The target was a bacterial antitoxin Xre/MbcA/ParS-like toxin-binding domain-containing protein.

Target sequence: MSALLTEAQRVHDARHLSDRLIAEATGAAPSTARDWLAGRSVPTGSRADRLIELVEITDRLARVMDPEYIPIWLSRPLEVLDDDKPIERLAQGDYRSVAQLIGEIEYGVT

Starting nanobody (VHH), numbered sequentially along the chain: QVQLVESGGGLVQPGGSLRLSCAASGFTFGDFFMYWVRQAPGKGPEWLSHMSAGGSKTKYTDSVKGRFTISRDNAKNTLYLQMNSLKPDDTAVYYCVAKDIFQVLKNYWGQGTQVTVSS

All structures and binding effects described here were predicted computationally, and none was measured in an experiment.

## Step 1: Val104→Pro

The binder with Val104→Pro in CDR3 was predicted to outbind the starting design. Valine had rested against the target's Leu101, Glu104 and Ile105. Proline kept only Ile105, while the binder's Lys99 gained a salt bridge to the target's Glu104. That charge pair, or a loop stiffened by the proline ring, may have outweighed the lost packing. This design became the running best.

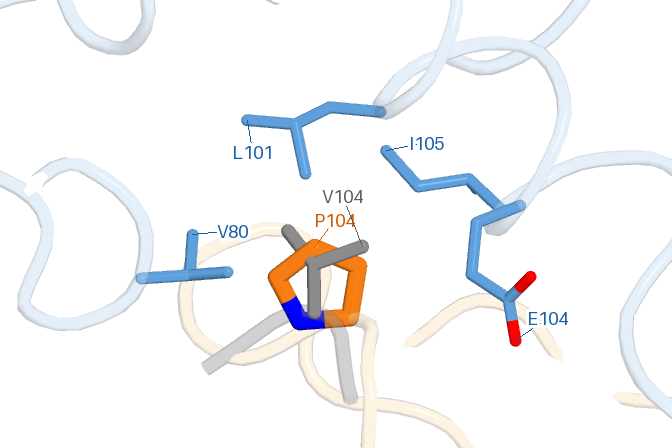
Val104→Pro, with the old side chain gray, the new one orange, and target residues Val80, Leu101, Glu104 and Ile105 blue. The close-ups each come from a single predicted structure, whose polar contacts are dashed; the text follows the consensus of the predictions, so the two can differ.

## Step 2: Phe33→Ile

With Phe33→Ile in CDR1, predicted affinity held about level. Isoleucine preserved the ring's hydrophobic contacts with the target's Val64 and Ile105 but did not reach Glu106. Elsewhere, the binder's His50 gained a hydrogen bond to the target backbone and its Lys99 lost one, so the changes may have cancelled out. The swap was not kept.

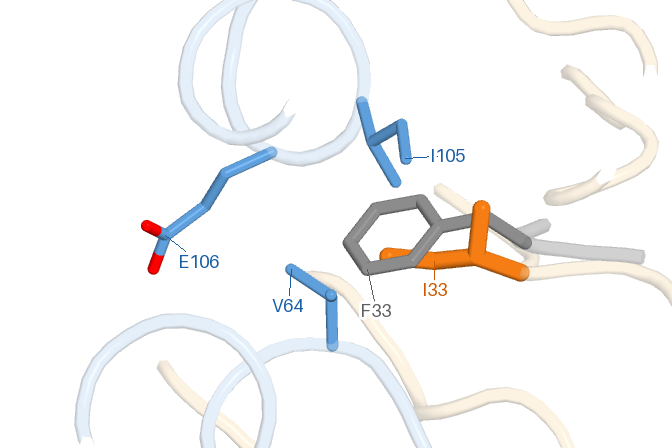
Phe33→Ile beside the target's Val64, Ile105 and Glu106.

## Step 3: Gln103→Asn

Gln103→Asn in CDR3 seemed to enhance computed affinity. Glutamine had made no consistent contact, and the shorter asparagine only grazed the target's Val80. The binder's Lys57 gained a hydrogen bond to the backbone of target Ala62, while its Lys99 lost the salt bridge from step 1. These contacts did not clearly explain the gain. Asn103 joined Pro104 in the running best.

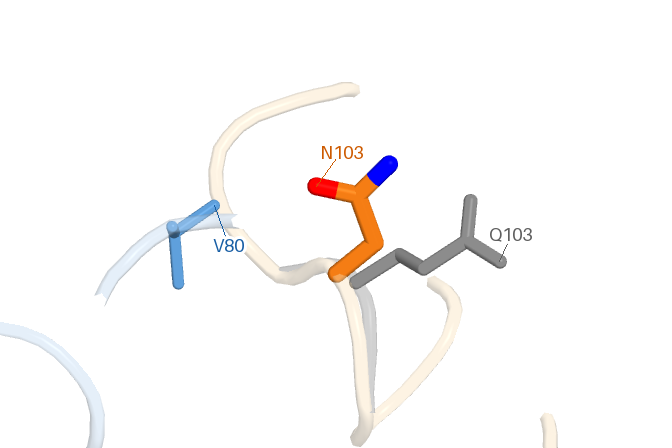
Gln103→Asn with the target's Val80.

## Step 4: Gly30→Thr

The binder with Gly30→Thr in CDR1 was predicted to underperform the running best. Threonine kept glycine's backbone hydrogen bond to the target's Tyr69 and added one from its side chain. However, the binder's Ser52, Gly54 and Gly55 in CDR2 lost their hydrogen bonds to the target's Asp66, which probably cost more than the local gain was worth.

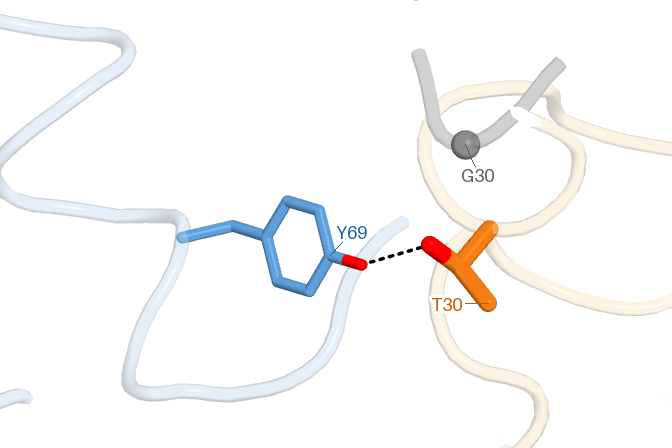
Gly30→Thr with the target's Tyr69.

## Step 5: Phe33→Ile

As a result of Phe33→Ile, this time with Asn103 in place, modelled affinity decreased. Like phenylalanine, isoleucine lay against the target's Val64 and Ile105. In CDR2, though, Gly54 lost its bond to target Asp66, and Lys57 lost the bond to target Ala62 gained in step 3. The contrast with step 2 suggested that a swap's effect can depend on the surrounding sequence.

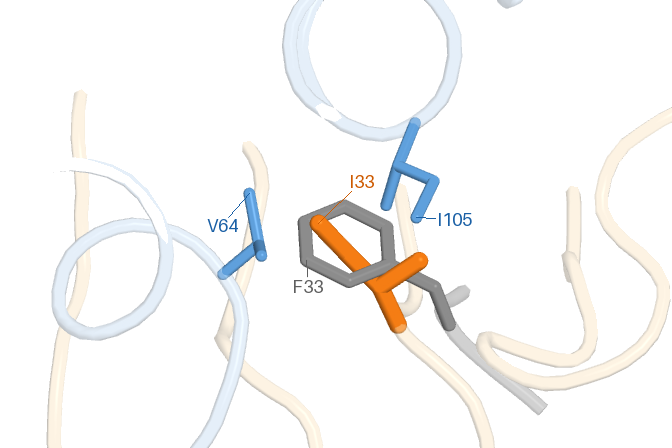
Phe33→Ile next to the target's Val64 and Ile105.

## Step 6: Asn107→Ile

Asn107→Ile in CDR3 seemed to diminish predicted affinity sharply. The asparagine amide had hydrogen-bonded to the backbone of the target's Gly108, near the end of that chain. Isoleucine, whose side chain cannot form such a bond, merely brushed target Gly108 and Val109. A polar anchor had apparently been traded for very little packing.

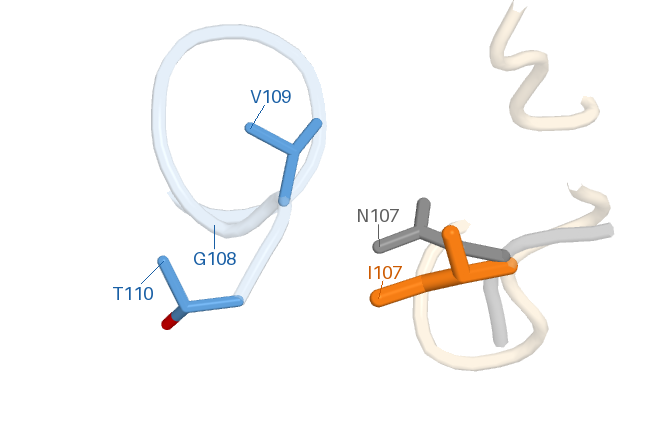
Asn107→Ile near the target's Gly108, Val109 and Thr110.

## Step 7: Asp31→Glu

The binder with Asp31→Glu in CDR1 fell short of the running best in predicted binding. Aspartate had no lasting contact, whereas the longer glutamate reached the target's Tyr69. At the same time, the binder's Gly30 and Ala53 both lost their hold on that tyrosine, so the new contact may have displaced more useful ones.

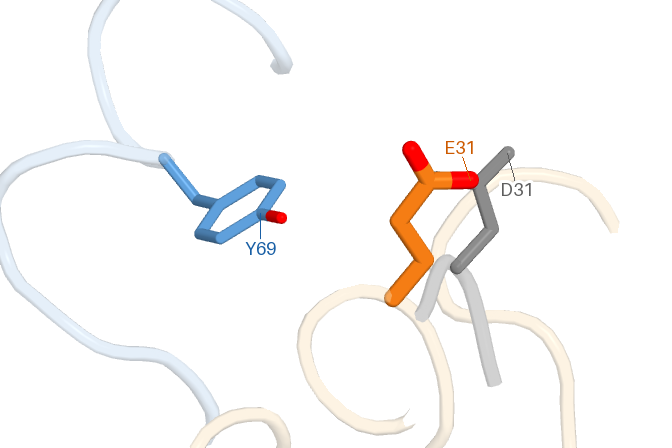
Asp31→Glu alongside the target's Tyr69.

## Step 8: Asn107→Leu

As a result of Asn107→Leu in CDR3, computed affinity decreased steeply. Leucine settled against the target's Val109, but the hydrogen bond to the neighboring Gly108 backbone disappeared, and CDR2 lost bonds to target Asp66. Together with step 6, this suggested that hydrophobic contact was a poor substitute for the amide here.

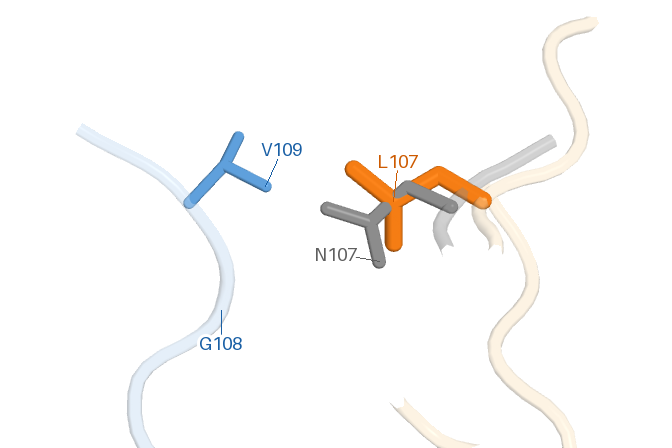
Asn107→Leu with the target's Gly108 and Val109.

## Step 9: Ile101→Trp

Ile101→Trp in CDR3 appeared to diminish modelled affinity greatly. Isoleucine had nestled among the target's Met65, Tyr69 and Trp73. Tryptophan retained the backbone hydrogen bond to Trp73 but lost the packing there, and the binder's Gly30 lost its bond to target Tyr69. The indole was probably too bulky for this hydrophobic patch.

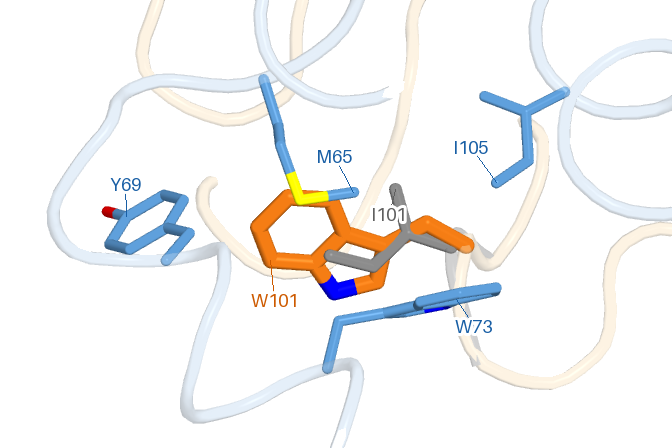
Ile101→Trp among the target's Met65, Tyr69, Trp73 and Ile105.

## Step 10: Gly30→Tyr

The binder with Gly30→Tyr in CDR1 was computed to underperform the running best. Glycine's backbone hydrogen bond to target Tyr69 gave way to glancing contacts with that residue and target Asp66. The binder's Asp31 picked up Tyr69, but CDR2 lost bonds to Asp66. As with threonine, adding a side chain here seemed to disturb the adjacent loop.

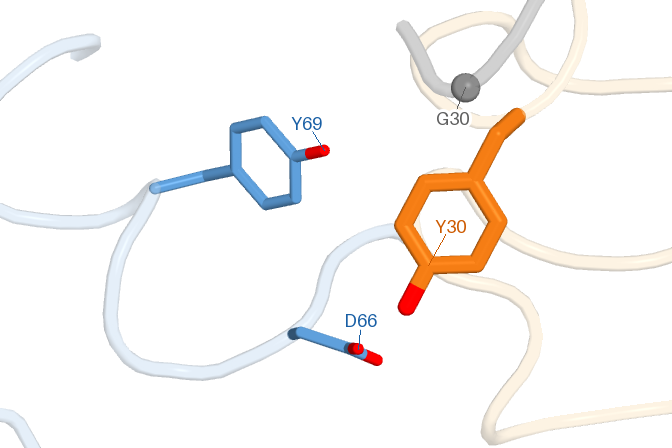
Gly30→Tyr with the target's Asp66 and Tyr69, the old binder overlaid on the new pose.

## Step 11: Ile101→Leu

As a result of Ile101→Leu in CDR3, predicted affinity decreased. Leucine still touched the target's Tyr69 and kept the backbone bond to Trp73, but it exchanged packing against target Met65 and Trp73 for contact with Ile105. Since leucine and isoleucine are isomers, the loss pointed to side-chain shape as well as size mattering here.

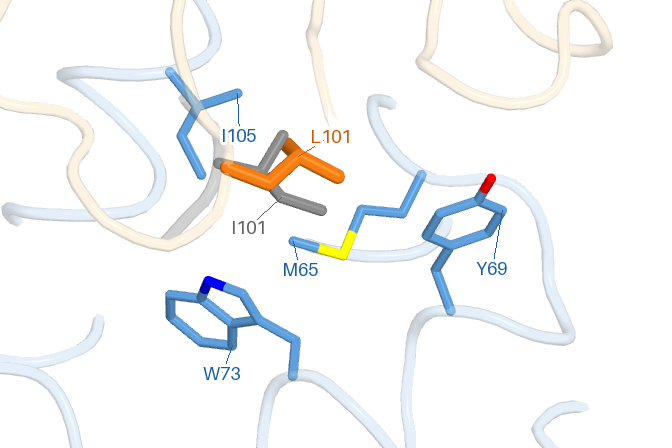
Ile101→Leu with the target's Met65, Tyr69, Trp73 and Ile105.

## Step 12: Ser52→Trp

Ser52→Trp in CDR2 seemed to diminish computed affinity severely. The small serine hydroxyl had bonded to the target's Asp66. Tryptophan instead spread over target Arg63, Val64 and Met65 and bonded to the Arg63 backbone, while the binder's Gly54 and Gly55 also let go of Asp66. The large ring likely kept the loop from closing around that carboxylate.

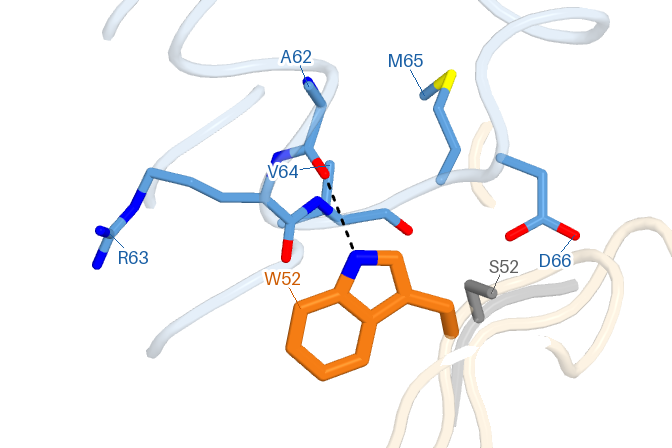
Ser52→Trp along the target stretch from Ala62 to Asp66.

## Step 13: Leu105→Tyr

The binder with Leu105→Tyr in CDR3 trailed the running best in modelled binding. Tyrosine maintained leucine's contacts with the target's Val80 and Glu104 and added Leu101. Across the interface, however, CDR2 lost contacts with target Asp66 and Tyr69. The larger side chain may have nudged the whole binder into a less favorable position.

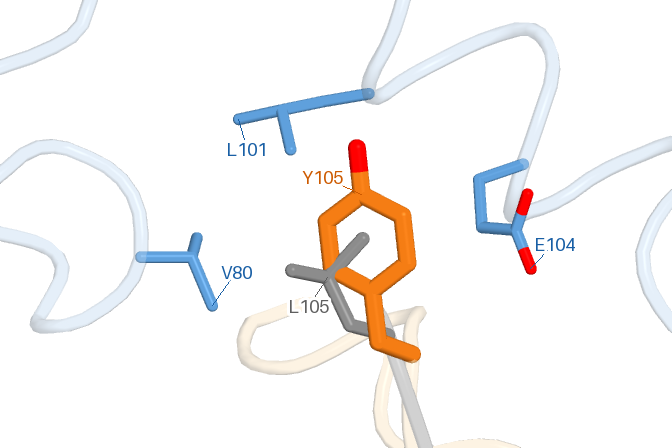
Leu105→Tyr beside the target's Val80, Leu101 and Glu104.

## Step 14: Ser56→Gly

As a result of Ser56→Gly in CDR2, expected affinity decreased. Serine had engaged the target's Asp66 through both backbone and hydroxyl, and glycine kept only the backbone bond. The binder's Ser52, Gly54 and Gly55 lost their bonds to that aspartate too, perhaps because another glycine made the turn too flexible.

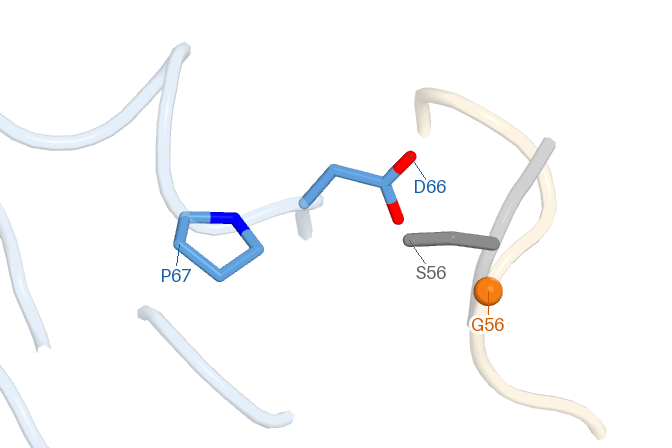
Ser56→Gly near the target's Asp66 and Pro67.

## Step 15: Ser52→Glu

Ser52→Glu in CDR2 appeared to diminish predicted affinity by a wide margin. Glutamate leaned on the target's Val64 and Met65 and bonded to the Met65 backbone, but it put a negative charge beside target Asp66, where serine had offered a hydrogen bond. Repulsion probably compounded the loss of the bonds from binder Gly54 and Gly55 to that aspartate.

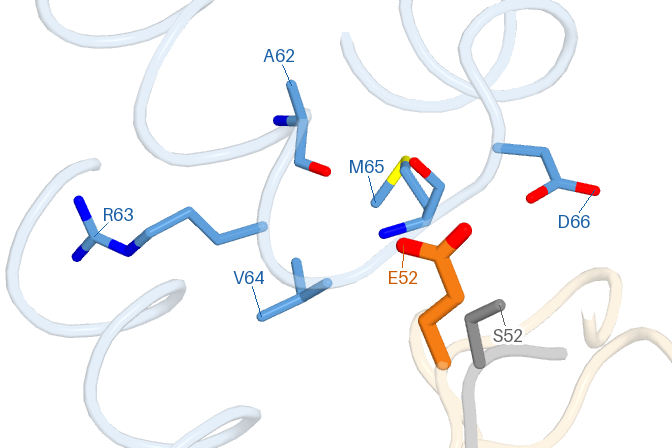
Ser52→Glu with target residues Ala62 through Asp66.

## Step 16: Phe102→Glu

The binder with Phe102→Glu in CDR3 was predicted to fall far below the running best. Phenylalanine had lain against the target's Trp73, Arg76 and Leu78. Glutamate formed a salt bridge with Arg76 and a hydrogen bond to target Tyr69, but lost Trp73, and the binder's Gly30 and Ala53 parted from Tyr69. The new polar contacts apparently could not replace an aromatic ring on this largely hydrophobic surface.

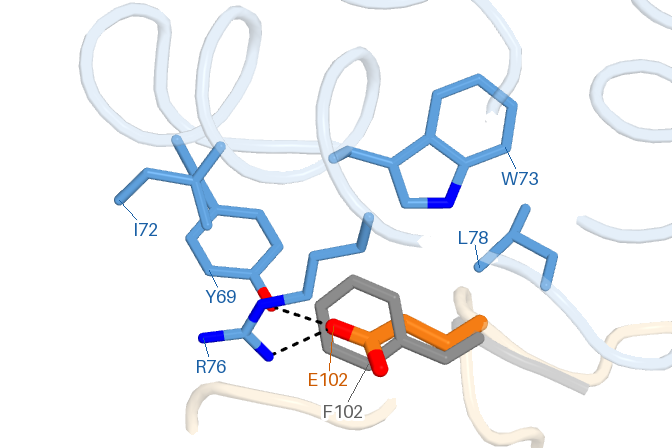
Phe102→Glu with the target's Tyr69, Ile72, Trp73, Arg76 and Leu78.

## Step 17: Ile101→Val

As a result of Ile101→Val in CDR3, modelled affinity decreased sharply. Valine, one carbon smaller, retained the target's Met65 and Trp73 and touched its Ile105, but no longer reached Tyr69. CDR2 also lost contacts with target Asp66 and Tyr69. Of the residues tried here, only isoleucine spanned Met65, Tyr69 and Trp73 with its side chain, which may explain its advantage.

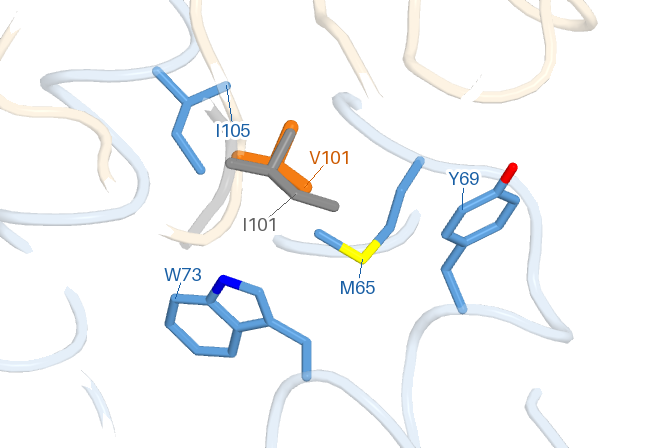
Ile101→Val amid the target's Met65, Tyr69, Trp73 and Ile105.

## Step 18: Phe33→Tyr

Phe33→Tyr in CDR1 seemed to diminish computed affinity greatly. Both rings met the target's Val64 and Ile105, so the local contacts did not account for the drop. The added hydroxyl found no hydrogen-bond partner on the target and may have crowded CDR2, which lost contacts with target Asp66 and Tyr69.

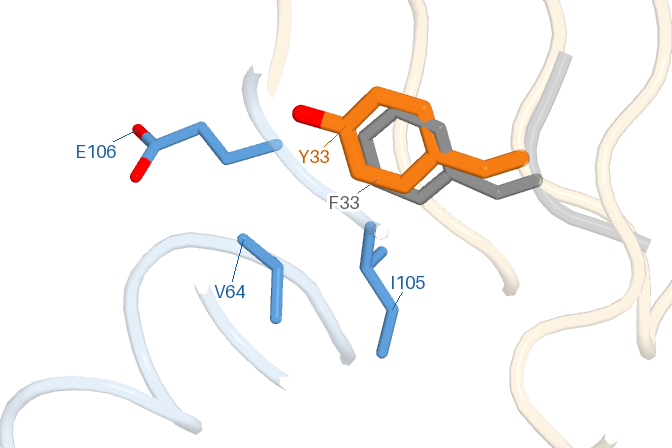
Phe33→Tyr beside the target's Val64, Ile105 and Glu106.

## Step 19: Ser52→Arg

The binder with Ser52→Arg in CDR2 was predicted to underperform the running best by a large margin. Arginine replaced serine's hydrogen bond to target Asp66 with a salt bridge, ran along target Arg63 to Met65 and bonded to the Ala62 backbone. Yet the binder's Val37, Trp47 and Ala53 lost target Thr110, Val109 and Tyr69, respectively. Aromatic, acidic and basic replacements had all fared poorly, which implicated size as the shared problem.

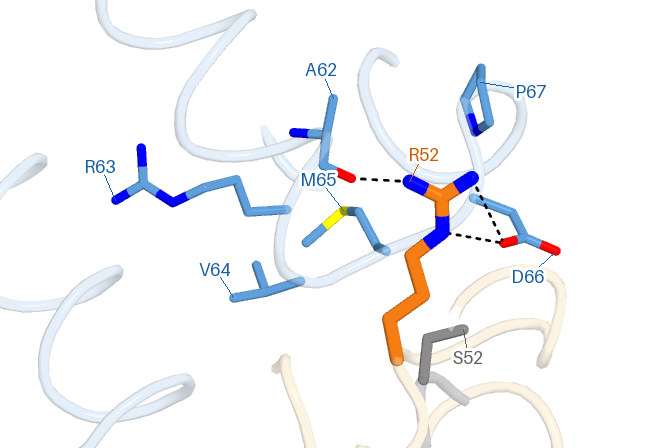
Ser52→Arg along target residues Ala62 through Pro67.

## The resulting design

The best design overall carried Gln103→Asn/Val104→Pro. It was predicted to bind far better than the starting nanobody, and its interface was modelled with confidence.

Final sequence: QVQLVESGGGLVQPGGSLRLSCAASGFTFGDFFMYWVRQAPGKGPEWLSHMSAGGSKTKYTDSVKGRFTISRDNAKNTLYLQMNSLKPDDTAVYYCVAKDIFNPLKNYWGQGTQVTVSS

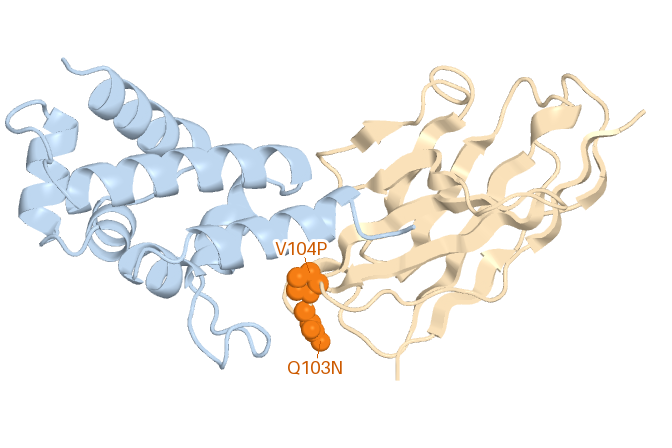
The whole final complex, with the target pale blue, the binder pale orange and the changed side chains, Asn103 and Pro104, as orange spheres.

## What the predictions favored

The predictions favored a compact CDR2 turn around the target's Asp66, with hydroxyls from binder Ser52 and Ser56 and backbone bonds from Gly54 through Ser56. They also preferred glycine at binder position 30, beside target Tyr69, and a hydrogen-bonding asparagine at 107, facing the backbone of target Gly108.

For the hydrophobic surfaces, they favored binder Ile101 against target Met65, Tyr69 and Trp73, binder Phe102 against target Trp73, Arg76 and Leu78, and binder Phe33 against target Val64 and Ile105. Further along CDR3, Asn103, the rigid Pro104 and Leu105 did best. The binder's Tyr35, Val37, Trp47, Ala53, Lys57, Val97 and Lys99 also lined the interface, but were never varied.

The models argued against large side chains at binder position 52, hydrophobic ones at 107, a negative charge at 102, a ring hydroxyl at 33 and reshaping Ile101. Swaps that gained a local contact while loosening the hold on the target's Asp66 or Tyr69 repeatedly lowered predicted affinity, so those sites are worth checking after any swap, even a distant one.